Biochemist: Which surface of the target does this antibody Fv cover? The target is a DUF7793 domain-containing protein, and numbering is sequential along each chain.

Target: MQKNAYLENDFCEYWIDEYGVVHEIFKSTFRHLDLPVAKQIVADRLKVSAGVARPLYVELGKATKMDRAANRYLSTGPAMECLTATGILVRDQIEKLGANLYTGFFQPSVPTKFFTDKEKAMTWLRNYTQDALN

Starting Fv: VH: QVQLLQSGAELVRPGSSVKISCKASGYTFTGHRMHWVKQRPGQGLEWIGQINPKSGKTHYNGNFRDKATLTADKSSSTAYMHLSSLTSEDSAVYFCARFNNSYNAFDYWGQGTLVTVSA VL: DIQMTQSPASLSVSVGETVTITCRASENINYSLIWYQQKQGKSPQLLVYAASRLEDGVPSRFSGSGSGTQYSLKINSLQSEDFGSYYCQHNNFRTTTFGAGTKLEIK

Folding the sequences together gives this model.
Amino acid sequence: MQKNAYLENDFCEYWIDEYGVVHEIFKSTFRHLDLPVAKQIVADRLKVSAGVARPLYVELGKATKMDRAANRYLSTGPAMECLTATGILVRDQIEKLGANLYTGFFQPSVPTKFFTDKEKAMTWLRNYTQDALN
Amino acid sequence: QVQLLQSGAELVRPGSSVKISCKASGYTFTGHRMHWVKQRPGQGLEWIGQINPKSGKTHYNGNFRDKATLTADKSSSTAYMHLSSLTSEDSAVYFCARFNNSYNAFDYWGQGTLVTVSA
Amino acid sequence: DIQMTQSPASLSVSVGETVTITCRASENINYSLIWYQQKQGKSPQLLVYAASRLEDGVPSRFSGSGSGTQYSLKINSLQSEDFGSYYCQHNNFRTTTFGAGTKLEIK
């Protein structure tokens, strides 16, 4: 898979694949998503998207904690700009992150789904590329 | 190697029509929209329209809606532009260009097809 | 529709000089701005996408910048192969708009 528009910060790698899906892949050392991290993740995703609304594919890796303020930030306002859908790859740790995301604090304005299979996530996200929608 | 190979130059009379081809190779034809661009001698680039070769859906510059018709043949990986009711204003080089979804830009262009409309 | 105003229309410069070409959009285009180079008698070639990202194989003396409605292409230490025409472009997936172009000529 080609990695176009590559960007990296202390927490994530980003690129746009050949279908126009943005990949946001958390580094294996990442553990804790607090508000400063959430703000930087959104800012860098928006820089990668460069004014084009795109589907987002996320791998959280080994993250085990998300603060309430970070979760709220990621669910509102600027964090939803330039998105058409979000697909989140989760492993056998759905219960930990799912509880934080489904306790009533996560209300995304775009279609958002959790997957345990990357290929299924990518198939679903390709329905939300600009090419697919227009 | 991505390549867009266009049909050869055309010399035609006013009032006639012409059909230009753009044969794609080196990539999945249905995975990328094809755009068409006009350039009159010594002039800039003017967008004509685009086609999604998977669906056949088109979008046109309003100035070309009654002039150009875009089609695509999946089986031959070829895009076509038909120009009708030709006048001297249609004398130009015409390019096809591939749309890249990740760049949001035209990453490969055909070599151009010269159309000369002469009485 | 978005209008793209490109300036200057032409520029006469010497090898080794630094050149800046500008493109102004009629509304905020959020970095969705592309630059092409066209050498005389040839097809256009992609130089810059997403306002500032160089296509593979484009020399580092080229750089794109800008935000909102104002964007620029800069060529440092101009080389003889850089002469030709330059076009900015904006795409919204359905339609596209080119700037009028800038002809870069040898002085």

Structural biologist: It covers the target's N-terminal segment, the strand and loop around Ile16 and Glu18, the loop from Ala50 to Arg54, and the C-terminal end from Gln130 to Asn134. All structures and outcomes here are computed predictions, not measurements.

Biochemist: What happens with heavy-chain Arg33→Asn and Asn104→Met plus light-chain Asn30→Met and Arg94→Tyr?

Structural biologist: Heavy-chain Arg33 forms a salt bridge with target Asp131, and Asn104 rests against target Val52. Light-chain Asn30 and Arg94 hydrogen-bond to target Gly51 and Asn134, respectively. The set is predicted to be severely damaging. No reliable pose emerges, and no single change can be blamed.

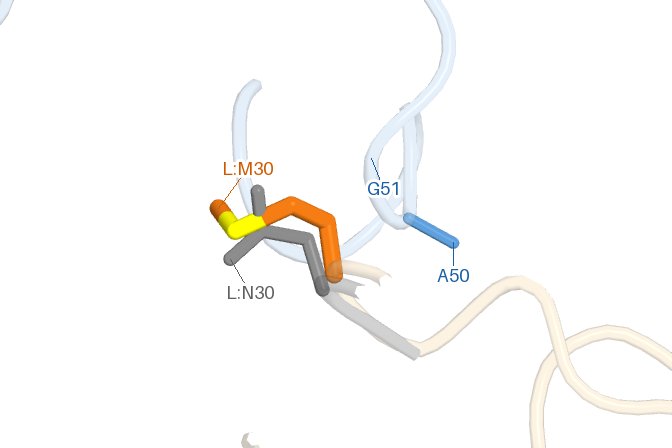
Light-chain Asn30→Met near target Ala50 and Gly51, with the variant laid onto the earlier pose, the old side chain gray, the new orange and target residues blue. In every panel, a dashed line is a polar contact in that particular model; some don't hold up in repeat predictions, and the text doesn't count them.

Biochemist: And light-chain Tyr49→Met?

Structural biologist: This framework tyrosine only grazes target Ala5. Methionine is predicted to be tolerated, with no gain, so the baseline stays. It makes no steady contact, but there seems to be little to lose at this stage.

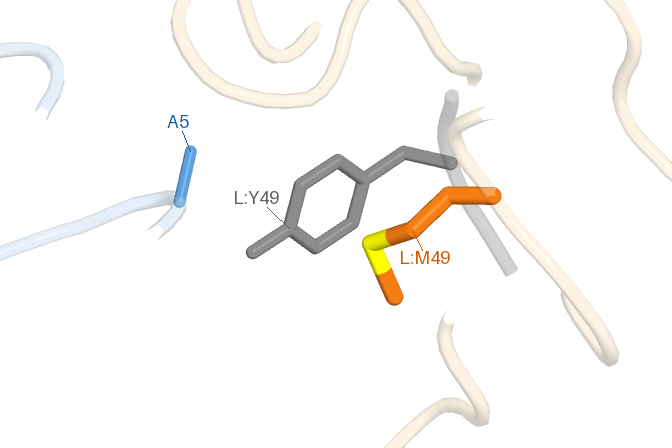
Light-chain Tyr49→Met beside target Ala5.

Biochemist: What about heavy-chain Arg33→Lys with light-chain Ser32→Trp, Arg53→Val and Arg94→Thr?

Structural biologist: Heavy-chain Arg33 holds target Asp131 and Asn134. Light-chain Ser32 brushes target Ala50 and Val52, while light-chain Arg53 and Arg94 hydrogen-bond to target Ala5 and Asn134. Severe damage is predicted, with no dependable placement of the Fv. Tryptophan may crowd the target loop, but three arginines go at the same time.

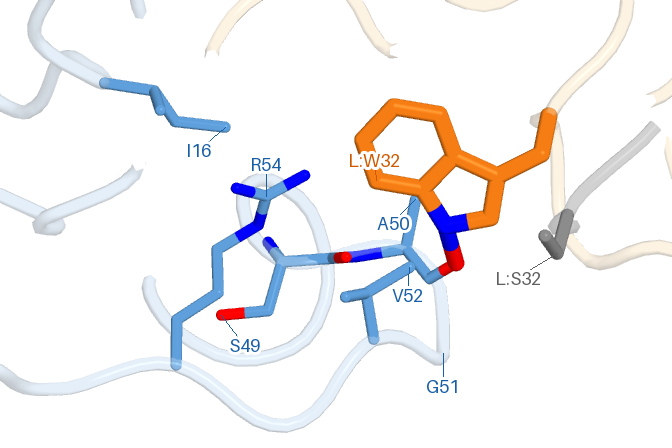
Light-chain Ser32→Trp with target Ala50, Gly51, Val52 and Arg54.

Biochemist: How does heavy-chain Ser55→Asn fare?

Structural biologist: This CDR-H2 serine has no stable target contact. The change is predicted to be advantageous and enters the baseline. Asparagine has no stable contact either, but neighboring heavy-chain Lys54 gains a salt bridge to target Asp131, suggesting an indirect effect through the loop.

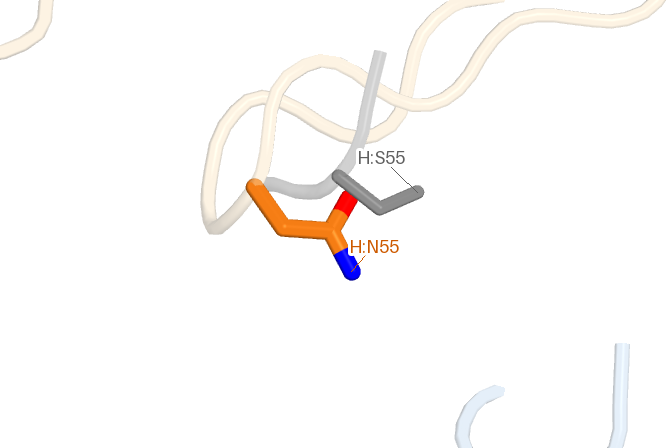
Heavy-chain Ser55→Asn, with no target residue close enough to draw.

Biochemist: And heavy-chain Lys57→Asn?

Structural biologist: The lysine lies against target Asn134 and hydrogen-bonds to its backbone. Asparagine is predicted to be damaging and is not kept. The shorter side chain scarcely reaches Asn134, and the heavy-chain Lys54 salt bridge disappears. Losing contacts with nothing in return may be the cost.

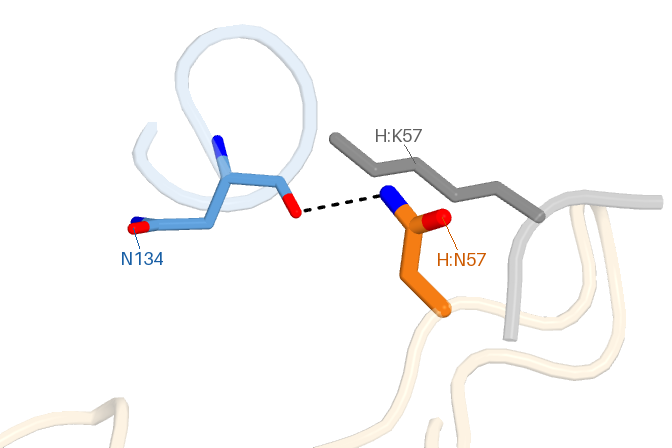
Heavy-chain Lys57→Asn beside target Asn134.

Biochemist: What does light-chain Phe93→Thr do?

Structural biologist: This CDR-L3 ring sits against target Gln130, Asp131 and Asn134. Replacing it is predicted to be strongly damaging. Threonine hydrogen-bonds to Gln130, but heavy-chain Arg33 loses its backbone bonds to target Asp131 and Asn134, and heavy-chain Lys54 loses its salt bridge. In this baseline, the ring probably helps seat the target's C-terminal end.

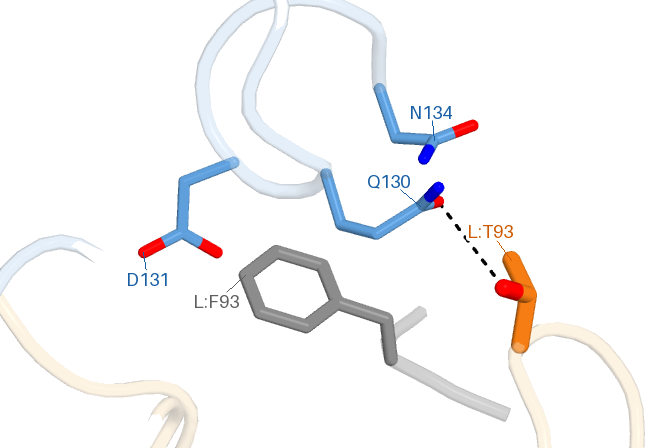
Light-chain Phe93→Thr with target Gln130, Asp131 and Asn134.

Biochemist: What about heavy-chain Lys57→Tyr?

Structural biologist: The lysine again starts out holding target Asn134. Tyrosine is predicted to be tolerated, about level with the baseline, which stands. Several C-terminal contacts go, but heavy-chain His32, Asn100 and Asn101 gain hydrogen bonds to target Gln2, Lys3 and Arg54. That may be the compensation the asparagine variant lacks.

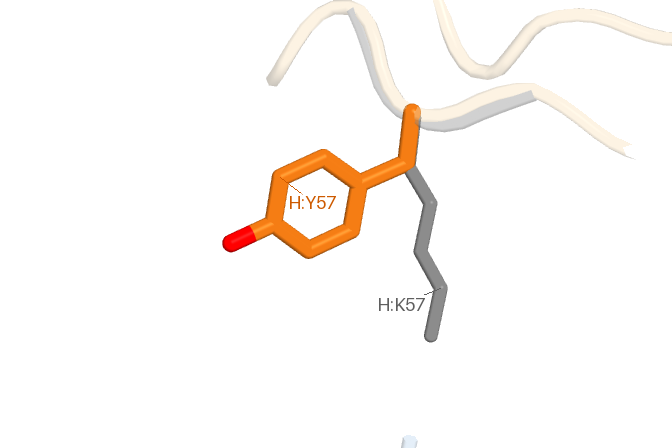
Heavy-chain Lys57→Tyr, with the old binder laid onto the new pose and no target residue close enough to draw.

Biochemist: Suppose heavy-chain Arg33→Asn and Lys57→Arg come with light-chain Asn30→Gly and Ser32→Asp?

Structural biologist: The original heavy-chain pair engages target Asp131 and Asn134, and the light-chain pair lies along target Ala50 to Val52. This variant is predicted to be very damaging and finds no convincing pose. Losing the arginine's salt bridge is one possible cause among several.

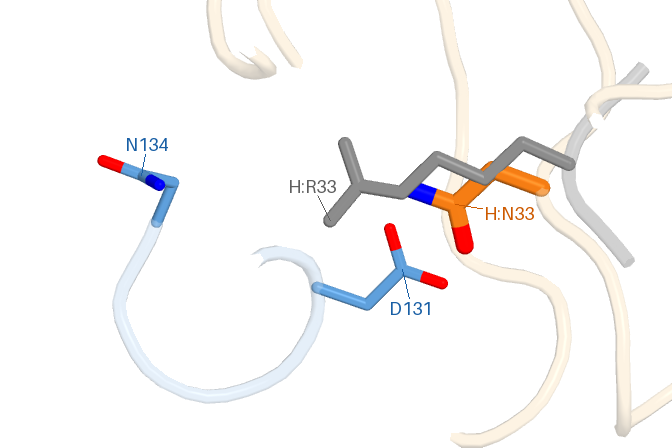
Heavy-chain Arg33→Asn with target Asp131 and Asn134.

Biochemist: And heavy-chain Asn101→Pro with light-chain Ser32→Asn, Phe93→Tyr and Arg94→Lys?

Structural biologist: Heavy-chain Asn101 hydrogen-bonds to target Glu18 and Arg54 and leans on Tyr19. Light-chain Ser32 skims the target's Ala50 loop, while the other two cover its C-terminal end. Together the changes are predicted to be damaging. Proline keeps the backbone bond to target Arg54 but loses Glu18 and Tyr19, and the heavy-chain Lys54 salt bridge goes. These losses may outweigh a new backbone bond from light-chain Asn32 to target Ala50.

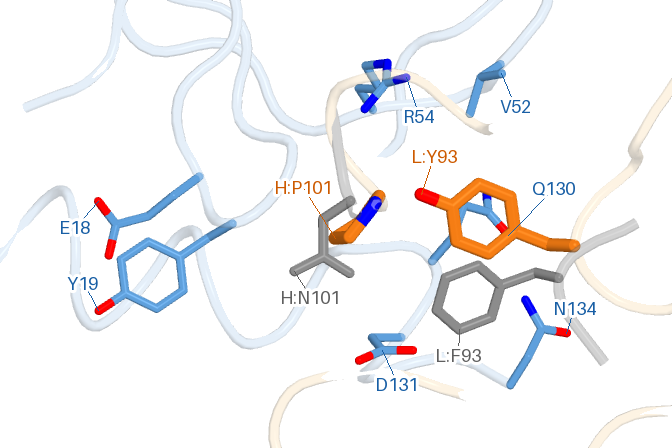
Light-chain Phe93→Tyr and heavy-chain Asn101→Pro with target Glu18, Tyr19, Val52, Arg54 and Gln130.

Biochemist: What of heavy-chain Asn101→Ile and Tyr103→Leu with light-chain Asn30→Lys and Phe93→Thr?

Structural biologist: Heavy-chain Asn101 and light-chain Phe93 have the contacts just described. Heavy-chain Tyr103 touches target Asn4, and light-chain Asn30 touches target Gly51. The combination is predicted to be advantageous, and all four changes join the baseline.

Isoleucine meets target Gly20 and keeps the Arg54 bond, while leucine meets target Lys3 and Ala5. Heavy-chain Asn100 and Ser102 gain hydrogen bonds to the target backbone. The C-terminal bonds lost with Phe93→Thr alone are lost here too, so a better-seated CDR-H3 may be offsetting that change.

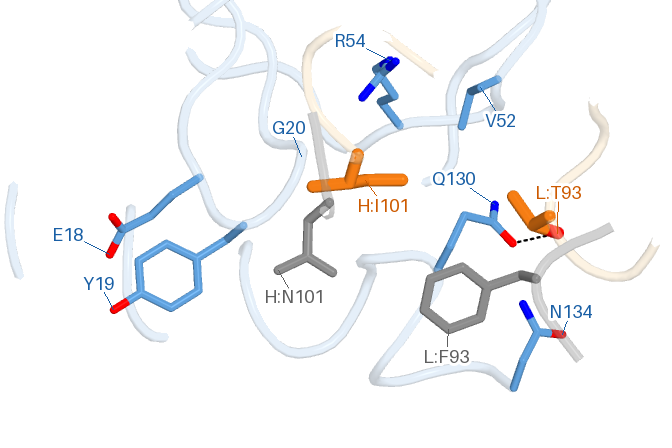
Heavy-chain Asn101→Ile and light-chain Phe93→Thr with target Glu18, Tyr19, Gly20, Arg54 and Gln130.

Biochemist: How about heavy-chain Arg33→Leu with light-chain Tyr31→Phe, Ser32→Glu and Asp56→Thr?

Structural biologist: Heavy-chain Arg33 and light-chain Asp56 form salt bridges with target Asp131 and Lys3. Light-chain Tyr31 lies on target Leu46 and Lys47, and light-chain Ser32 bonds to the backbone of target Ala50. The result is predicted to be highly damaging, with no trustworthy pose. Removing two charge pairs could explain it, as could placing glutamate against the target loop.

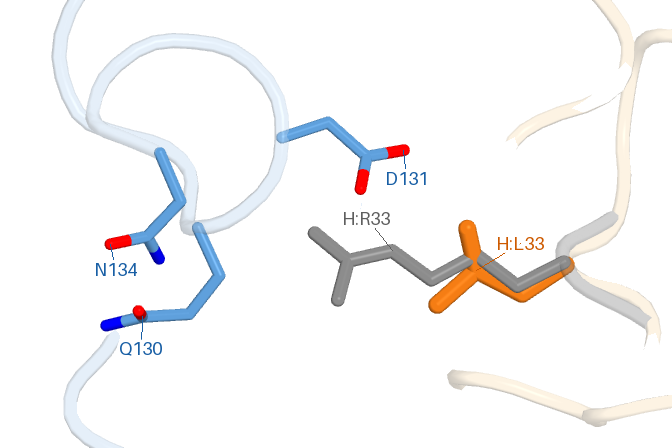
Heavy-chain Arg33→Leu near target Gln130, Asp131 and Asn134, with the variant laid onto the earlier pose.

Biochemist: And light-chain Arg94→Lys by itself?

Structural biologist: The arginine hydrogen-bonds to target Asn134. The swap is predicted to be neutral, leaving the baseline unchanged. Lysine makes only glancing contact there, so that bond appears dispensable.

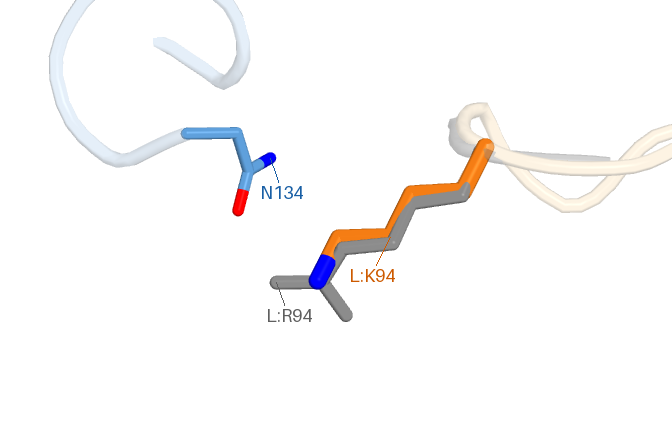
Light-chain Arg94→Lys beside target Asn134.

Biochemist: What comes of light-chain Ser32→Gly, Ser52→Asp, Glu55→Ala and Thr96→Ser?

Structural biologist: Of these, Ser32 bonds to target Ala50, Glu55 pairs with target Lys3, and the others have no lasting contact. This set is predicted to be advantageous and becomes the baseline. The aspartate forms a salt bridge with target Lys47, although the alanine gives up Lys3. Heavy-chain Ser102 trades its bond to target Ala5 for bonds to Asn4 and Asp17. Either the new charge pair or that shift could help, and neither is isolated.

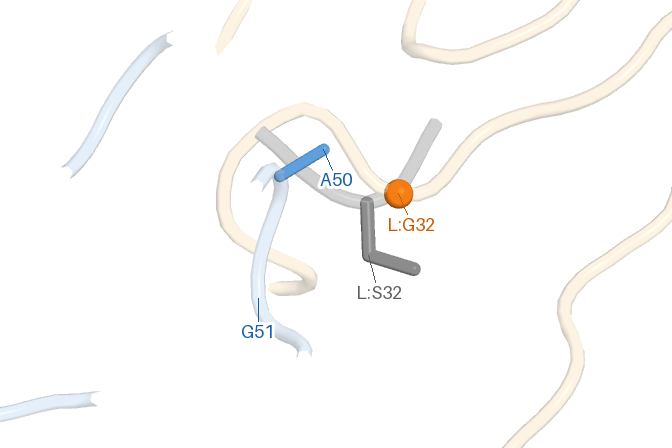
Light-chain Ser32→Gly beside target Ala50 and Gly51.

Biochemist: And heavy-chain Asn52→Lys with light-chain Asp52→Tyr, Arg53→Val and Arg94→Thr?

Structural biologist: Heavy-chain Asn52 and light-chain Arg94 graze target Asp131 and Asn134. Light-chain Asp52 pairs with target Lys47, while light-chain Arg53 contacts target Ala5 and Tyr6 but sits near that lysine's positive charge. The variant is predicted to be tolerated without benefit and is not adopted. The new lysine bonds to the backbone of target Asp131, tyrosine lies against Lys47, and valine against Ala5. These contacts and reduced repulsion may balance the lost salt bridge.

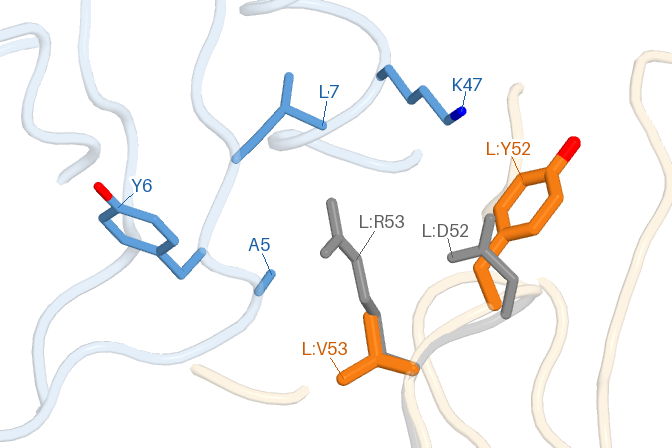
Light-chain Arg53→Val and Asp52→Tyr with target Ala5, Tyr6, Leu7 and Lys47.

Biochemist: What does heavy-chain Ser102→Val do?

Structural biologist: This serine hydrogen-bonds to target Asn4 and the backbones of Ile16 and Asp17, and its own backbone bonds to target Arg54. Valine is predicted to be damaging. It fills the same site and keeps the Arg54 bond, but has no hydroxyl, which probably leaves polar target groups unsatisfied.

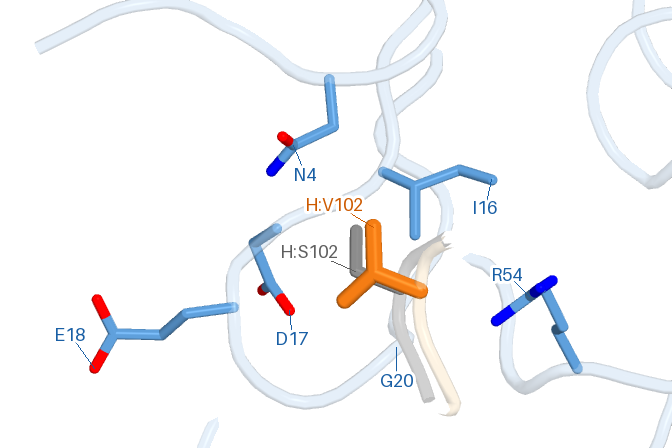
Heavy-chain Ser102→Val with target Asn4, Ile16, Asp17, Glu18 and Arg54.

Biochemist: What about heavy-chain Asn52→Tyr, Asn55→Gln and Ser102→Gly with light-chain Gly32→Ser?

Structural biologist: The two asparagines lightly touch target Asp131 and Asn134, light-chain Gly32 skims target Ala50, and heavy-chain Ser102 holds its polar network. The prediction is that this is damaging. Tyrosine settles against target Asp131, but heavy-chain Gly102 retains only the bond to target Arg54. The missing hydroxyl fits the valine result, though the other changes may contribute.

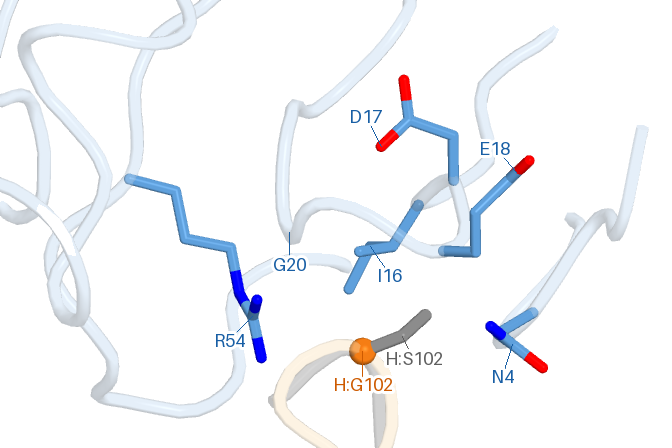
Heavy-chain Ser102→Gly with target Asn4, Ile16, Asp17, Glu18 and Arg54.

Biochemist: And light-chain Tyr49→Arg?

Structural biologist: In this baseline the tyrosine rests on target Ala5 and hydrogen-bonds to its backbone. Arginine is predicted to be severely damaging. It still touches Ala5 but loses the bond, and heavy-chain Ser102 loses its bond to target Ile16. Since methionine is tolerated in the starting design, the cause may be the added charge or the tyrosine's closer engagement here.

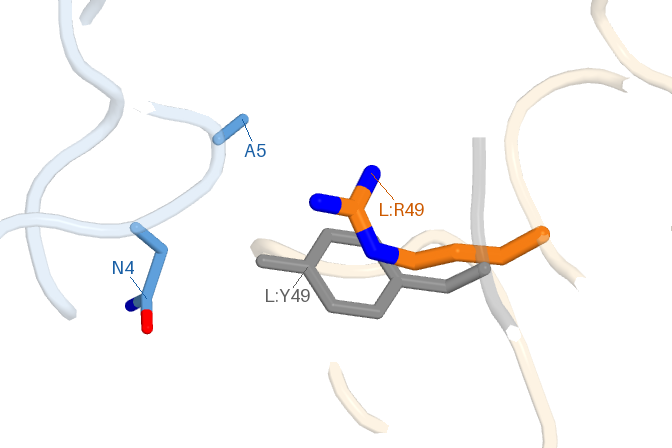
Light-chain Tyr49→Arg beside target Asn4 and Ala5.

Biochemist: Which design comes out best overall?

Structural biologist: The one carrying heavy-chain Ser55→Asn, Asn101→Ile and Tyr103→Leu with light-chain Asn30→Lys, Ser32→Gly, Ser52→Asp, Glu55→Ala, Phe93→Thr and Thr96→Ser. It is predicted to be far better than the start, with a confidently modelled interface.

Final Fv: VH: QVQLLQSGAELVRPGSSVKISCKASGYTFTGHRMHWVKQRPGQGLEWIGQINPKNGKTHYNGNFRDKATLTADKSSSTAYMHLSSLTSEDSAVYFCARFNISLNAFDYWGQGTLVTVSA VL: DIQMTQSPASLSVSVGETVTITCRASENIKYGLIWYQQKQGKSPQLLVYAADRLADGVPSRFSGSGSGTQYSLKINSLQSEDFGSYYCQHNNTRTSTFGAGTKLEIK

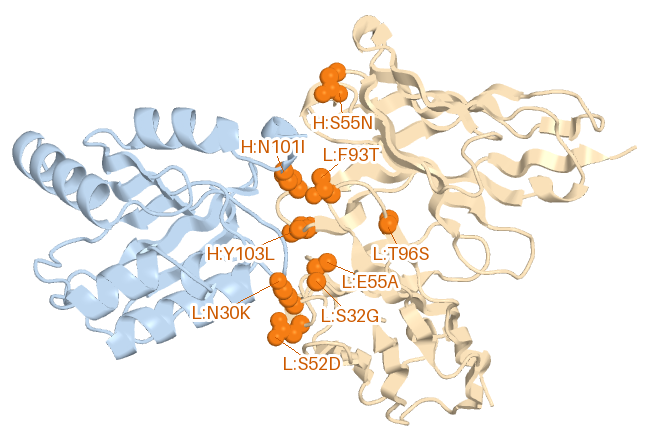
The whole final complex, with the target pale blue, the binder pale orange and side chains that differ from the start as orange spheres.

Biochemist: So what does this target want from a binder?

Structural biologist: The predictions favor a CDR-H3 whose backbone at heavy-chain positions 101 and 102 bonds to target Arg54. Serine at 102 supplies a small hydroxyl for target Asn4, Ile16 and Asp17, and hydrophobic neighbors suit it, though they are never tested alone. Heavy-chain Arg33 opposite target Asp131 looks worth keeping, since every variant replacing it fares very poorly, always alongside other changes.

In the light chain, the predictions favor Tyr49 against target Ala5, a small residue at 32 beside the target's Ala50 loop, and a residue at 52 that pairs with or lies against target Lys47. Light-chain position 94 is more forgiving. Avoid removing the heavy-chain Ser102 hydroxyl, placing arginine at light-chain 49, or shrinking heavy-chain Lys57 or light-chain Phe93 without compensating contacts elsewhere.